The binder covered a patch of helices and loops on a bacterial YkgJ family cysteine cluster protein, where aromatic and aliphatic side chains lay among charged ones.

The target sequence was: MKKGIRAEIRRALSLYHRCGPALAADPQVRPRLDQYQEAICQTMALNRQLGISDACARCATTGFGSCCFLGIEHQYDYLFLLINLIFGVELPEEREIPNKCWFVGPQGCKLIARHYYCQRFLCPELKEQLGAAQCRQIREAVEAELYVGWELEQLVRLWLKVRGYNY

The starting nanobody (VHH) was: QVQLQESGGGLVQPGGSLRLSCAASGRLSSRASMSWFRQAPGKEREFVAVAFWIDGSIFYADSVQGRFTVSRDDAKNTVYLQMNSLKPEDTAVYYCAILDEDEDGLFFLYWGQGTQVTVSS

Here is the predicted structure of the unmutated complex.
């Protein structure tokens, strides 16, 4: 059985305090972190350009129909949260909006590194708003980000295992 | 597109049980999730439960934890909601929803028509 989101957050914070700076500075890890961060920046810029960031913030205040419904936070494990901590995210201690994802606030998602459910989700409003070329742009940017993210995740998992963290 | 068929609603006395089912047409990906939501008259639609295909995990709203159980029949693309110890507060239209990826690899949330559950003496 999966641990609850509070337990995953505590585990990520513990790992971050024990080894976060060393992990982030490692000569084999650092370039992959940088590559992932650049891919995320490109996706975020596209999301702003296409109105996706604004739609997500709007949906946080109006109800269901967004990618941020209750339960989606269970797609985030300690390792994904550790990467967010390395990128400077402050993980919330409590749910800020009732019936929504743990990580959503009034101004949208608080995470920098996001799961593919969140990256590939289009609400009905956005689906009607975006044309085929724009959807192709999103898909390509998200695929590039997800690939780099997956490679980084494997590297971080190995880095932790070899050093006796997180069994 | 995915189409959903809910069934199993009805009238039941407090303390009774009902079993809802939601059958999805078409093929669901290994990354799909199926959810139950409910909406009481004059209230906003609220989350009840979700089952994720990728790892088989299931999560419940606090208000139904321990009373409701989700189960799956993967061969039939069907999710069941077993509702026990029903209370008048459980009276609502229950909706099935599916999150799944389309041909282009983008995720969408699809809703069923709903089935009425009434808990009353």

All structures were modeled, so every effect on binding is a prediction and not a measurement. Residues were numbered sequentially along each chain, without an antibody scheme. Each variant was made from, and compared with, the best design so far, called the reference.

The F108V swap replaced a CDR3 ring that rested against target Leu122 and Lys127. It was predicted to leave the binder less able to bind, and was not kept. Val108 made no lasting contact, although binder Asp102 gained a salt bridge to target Lys127. Valine was probably too short to reach the surface.

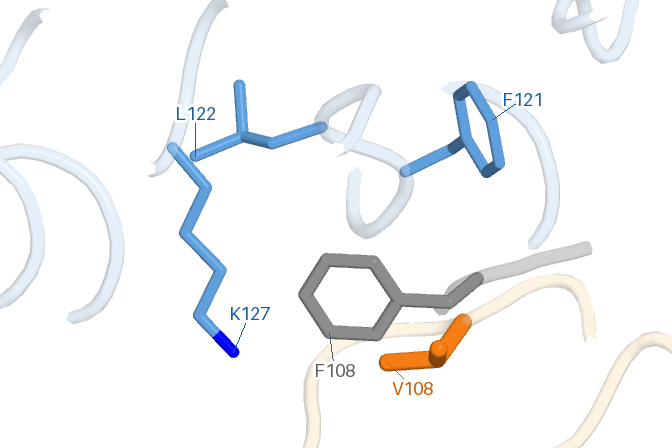
F108V is shown with the old side chain in gray, the new one in orange, and target Phe121, Leu122 and Lys127 in blue. In every panel, a dashed line is a polar contact in that particular model; the text follows the consensus of the predictions, so the two can differ.

F59Y added a hydroxyl to the CDR2 ring lying against target His74. Modeled binding was essentially unaffected, and the reference stood. Tyr59 retained His74 and also reached target Lys2, suggesting that the ring did the useful work.

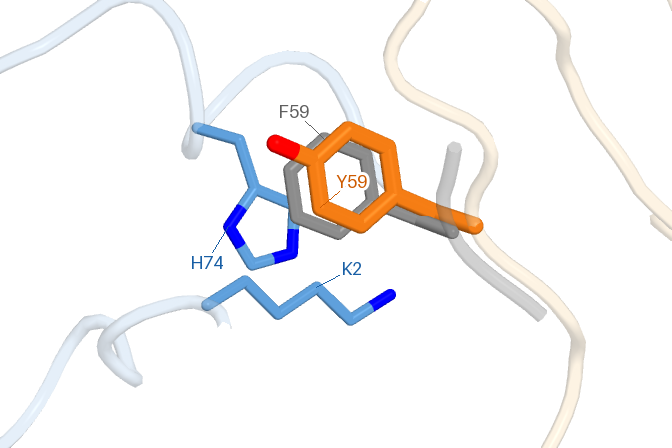
F59Y is shown with target Lys2 and His74.

L99I moved the branch point of a CDR3 side chain that touched target Phe69, Tyr117 and Phe121. Predicted recognition was about equal to that of the reference, which was retained. Ile99 held the first two rings but lost Phe121, so this aromatic cluster appeared to tolerate some change in shape.

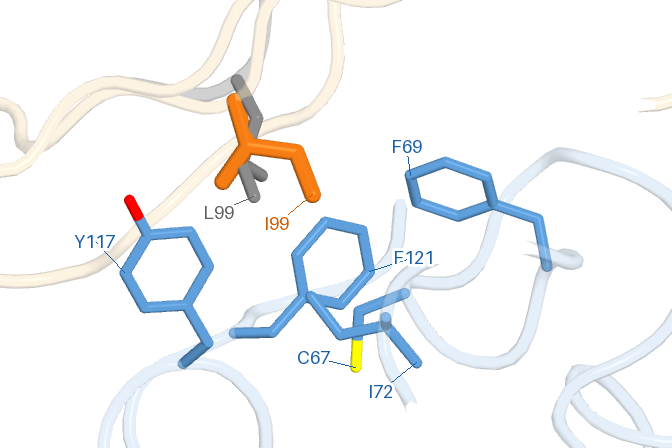
L99I is shown with target Phe69, Tyr117 and Phe121.

F59L exchanged the CDR2 ring beside target His74 for a branched aliphatic group. The variant was expected to be far less able to bind and was discarded. No bound arrangement could be modeled reliably. Since tyrosine had been tolerated, the position probably needed a flat aromatic face more than hydrophobicity alone.

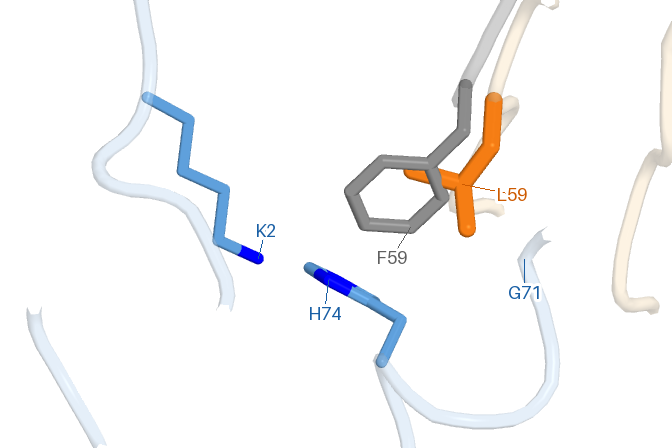
F59L is shown with target Lys2, Gly71 and His74.

F108P put proline in place of the CDR3 ring that met target Leu122 and Lys127. Computed binding was worse, and the swap was dropped. Pro108 only grazed Leu122, binder Leu106 lost target Arg120 and Leu122, and binder Asp55 lost its salt bridge to target Lys2. New salt bridges from binder Asp102 and Asp104 to Lys127 apparently could not compensate. As with valine, lost packing was the likely cost.

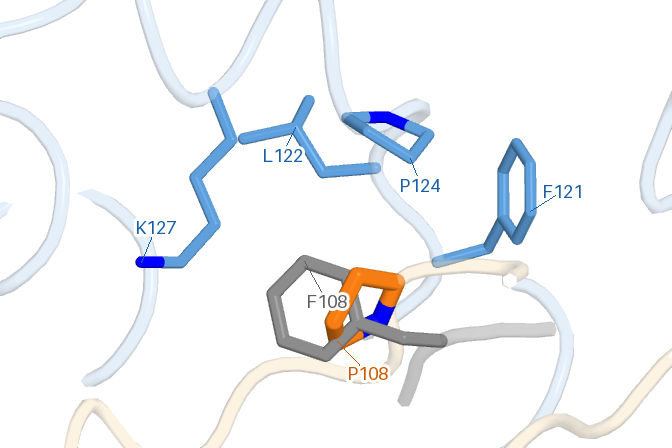
F108P is shown with target Leu122, Pro124 and Lys127.

L99V shortened the CDR3 residue facing target Phe69, Tyr117 and Phe121. Predicted recognition roughly matched the reference, so leucine stayed. Val99 gave up Phe69, and binder Arg31 and Phe52 lost contacts with Tyr117. However, binder Ser33 gained a hydrogen bond to that tyrosine and binder Leu109 reached target Gly65, which may have balanced the losses.

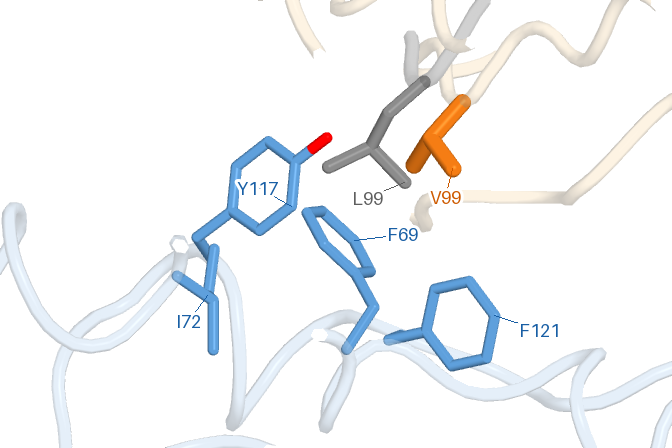
L99V is shown with target Phe69, Tyr117 and Phe121.

F52L removed the CDR2 ring that lay against target Gln75 and Tyr117. It was predicted to leave the binder far less able to bind and was set aside. The complex could not be modeled with confidence, so no new contacts could be assigned. Leucine may have lacked the breadth to span both target residues.

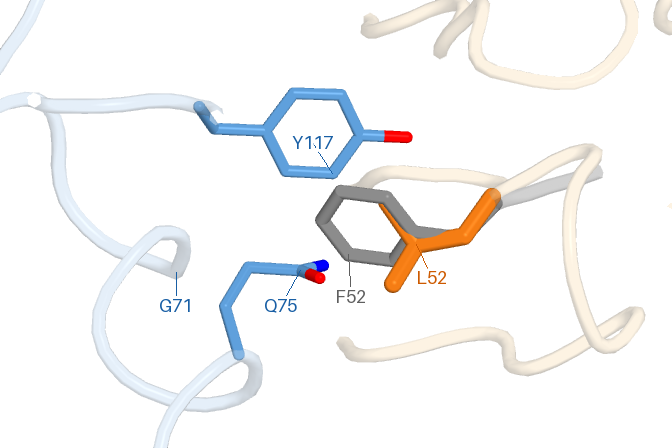
F52L is shown with target Gly71, Gln75 and Tyr117.

D55E lengthened the CDR2 acid that formed a salt bridge with target Lys2. Under this swap, modeled binding was worse, and aspartate was retained. Glu55 lost the bridge and merely brushed target Gln75, Tyr116 and Tyr117. Because the charge was unchanged, placement of the carboxylate probably mattered.

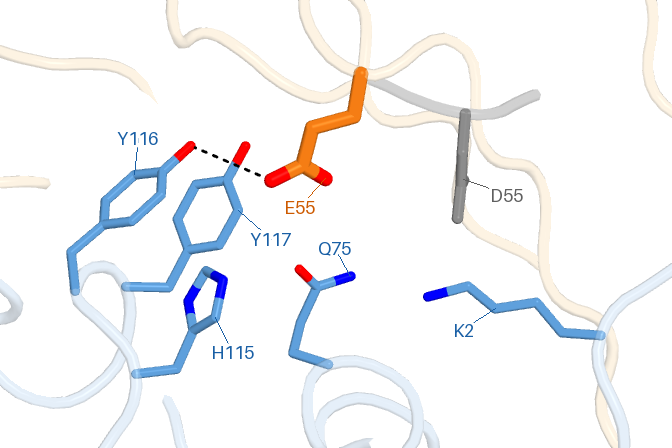
D55E is shown with target Lys2, Gln75, Tyr116 and Tyr117.

F52W and G105W were made together. In CDR2, Phe52 had touched target Gln75 and Tyr117, while in CDR3, Gly105 had offered only a backbone hydrogen bond to target Arg120. Predicted recognition improved, and this variant became the reference. Both tryptophans preserved those contacts, with Trp52 adding target Ile72 and Trp105 lying against target Arg120, Arg139 and Glu143. Binder Arg31 also settled against Tyr117. The broad indoles probably covered more surface, including the aliphatic stems of charged residues, although their contributions were not separated here.

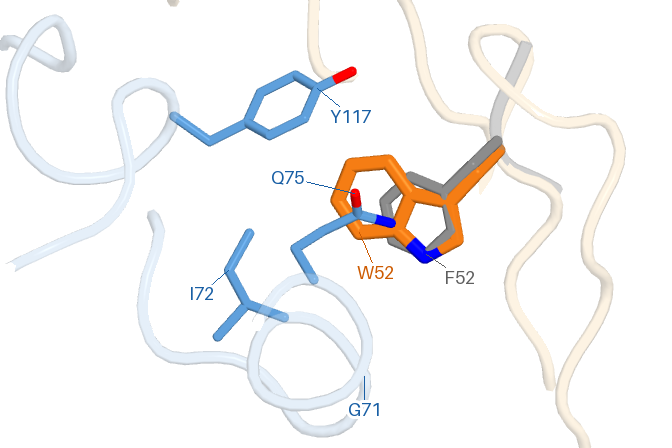
F52W is shown with target Ile72, Gln75 and Tyr117.

R31F was paired with F107D. Arg31 in CDR1 had contacted target Tyr116 and Tyr117, near the like charge of target Arg120. Phe107 in CDR3 had nestled among those three and target Phe121, with backbone hydrogen bonds to target Arg120 and Leu122. Computed binding was far worse, and neither swap was kept. Phe31 still touched Tyr116, but the binder shifted, Asp107 met only target Phe121 and Pro124, and binder Trp105 and Phe108 lost earlier contacts. A carboxylate in a largely aromatic pocket was a plausible cause, though R31F may have contributed.

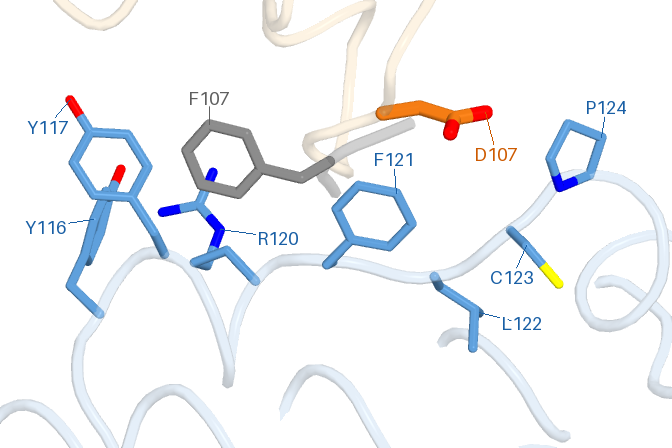
F107D is shown with target Tyr116, Tyr117, Arg120, Phe121 and Pro124.

F59P replaced the CDR2 ring on target His74 with proline. Predicted recognition was far poorer than in the reference, which stood. As with leucine, no dependable placement of the binder emerged. This again suggested a need for an aromatic ring, and proline may also have strained the backbone.

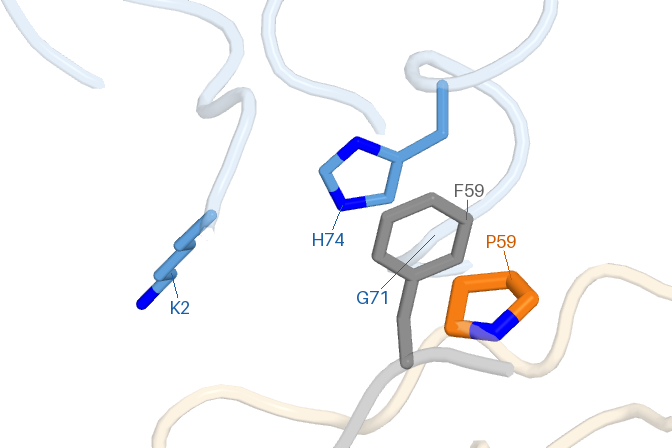
F59P is shown with target Lys2, Gly71 and His74.

L106F enlarged a CDR3 residue that touched target Arg120, Leu122 and Cys135. The variant was expected to be better able to bind and became the reference. Phe106 kept Leu122 and Cys135 but not Arg120. Elsewhere, binder Trp52 reached target Phe69, and binder Asp104 gained packing and a salt bridge with target Lys127. The benefit may therefore have come from adjustments across the interface.

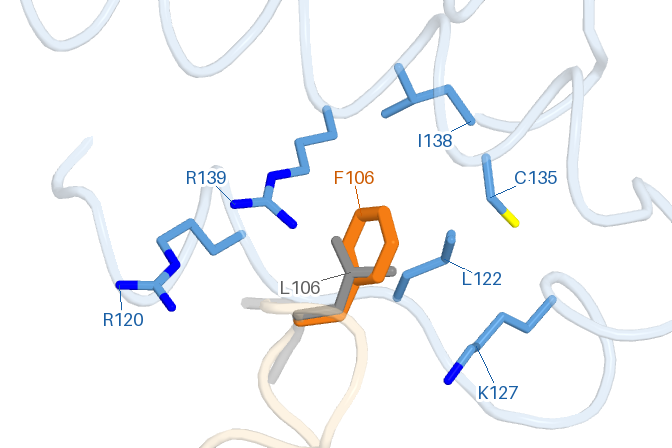
L106F is shown with target Arg120, Leu122, Lys127 and Cys135.

D55N and F107W neutralized the CDR2 partner of target Lys2 and enlarged the CDR3 ring held by target Tyr116, Tyr117, Arg120 and Phe121. Under this pair, modeled binding was far worse, and both were dropped. Asn55 scarcely reached Lys2, Trp107 lost Tyr116 and the backbone bond to target Leu122, and binder Arg31 left both tyrosines. Crowding by the indole, loss of the salt bridge, or both could have been responsible.

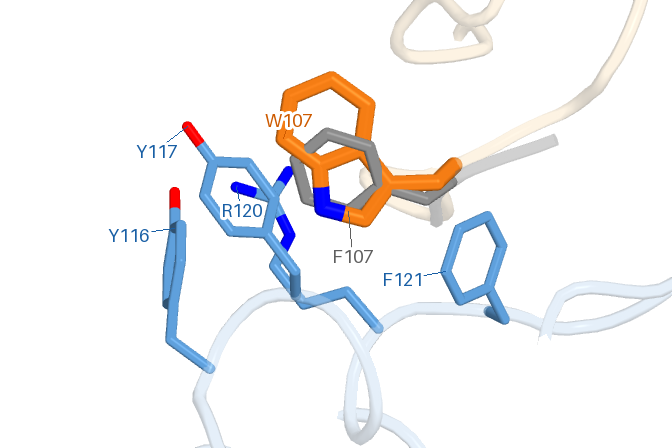
F107W is shown with target Tyr116, Tyr117, Arg120 and Phe121.

I54V trimmed a CDR2 residue that only skimmed target Gln75, Tyr116 and Tyr117. Predicted recognition improved over the reference, and the swap was carried forward. Val54 skimmed the same residues, so the contacts did not explain the gain.

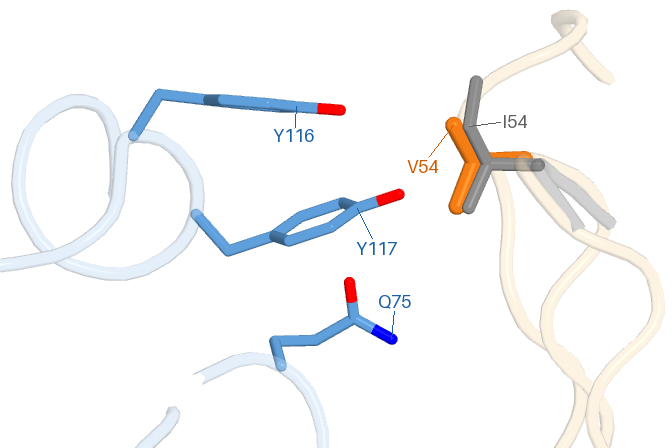
I54V is shown with target Gln75, Tyr116 and Tyr117.

S35L and E101G altered a CDR1 serine in marginal contact with target Phe69 and a CDR3 glutamate that lay along target Arg120 in a salt bridge. The pair was predicted to leave the binder far less able to bind and was not adopted. Leu35 pressed against Phe69, but Gly101 made no stable contact, and binder Arg31 lost target Tyr116 and Tyr117. Removing the charge pair and loosening the loop offered a likely explanation, although the bulk of Leu35 could not be excluded.

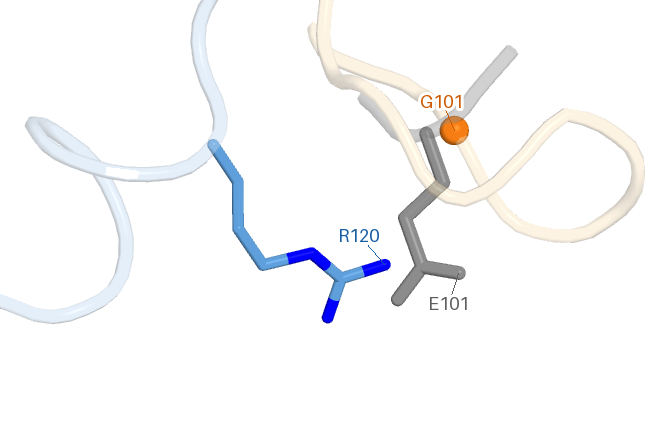
E101G is shown with target Arg120.

W105G and F108Y both changed CDR3. In the reference, Trp105 covered target Arg120, Arg139, Val142 and Glu143, while Phe108 now met target Phe121, Cys123 and Pro124. Computed binding was worse, and the reference stood. Tyr108 kept the same partners, whereas Gly105 retained only the backbone bond to Arg120. This pointed to the missing indole, without ruling out a cost from the hydroxyl.

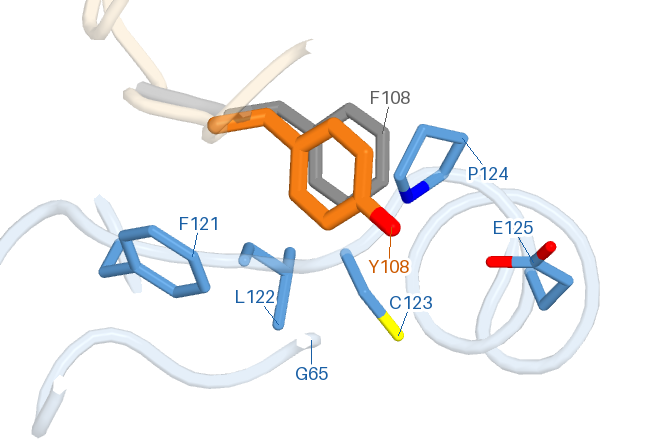
F108Y is shown with target Phe121, Cys123 and Pro124.

The best design carried F52W, I54V, G105W and L106F. Its interface was modeled with confidence, and it was predicted to bind far better than the starting nanobody.

Its sequence was: QVQLQESGGGLVQPGGSLRLSCAASGRLSSRASMSWFRQAPGKEREFVAVAWWVDGSIFYADSVQGRFTVSRDDAKNTVYLQMNSLKPEDTAVYYCAILDEDEDWFFFLYWGQGTQVTVSS

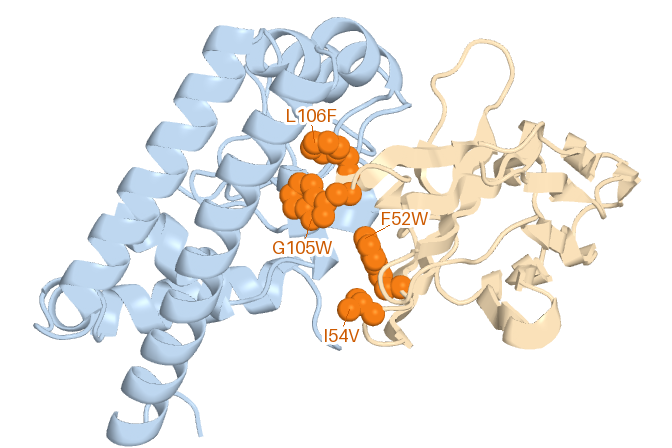
The whole final complex is shown with the target in pale blue, the binder in pale orange, and the side chains that differ from the start as orange spheres.

Overall, the predictions favored an aromatic CDR3 spread around target Arg120, Phe121 and Leu122. Binder Phe107 sat at the center with its backbone hydrogen bonds, flanked by Trp105, Phe106 and Phe108, while binder Glu101 paired with target Arg120, and Asp102 and Asp104 with target Lys127. In CDR2, they favored a large aromatic at 52, valine at 54, aspartate at 55, and phenylalanine or tyrosine at 59. Binder position 99 accepted leucine, isoleucine or valine. They disfavored replacing the rings at binder positions 52, 59 or 108 with aliphatic residues, or lengthening the acid at 55. On the less certain evidence of paired swaps, they also argued against aspartate or tryptophan at 107 and glycine at 101 or 105.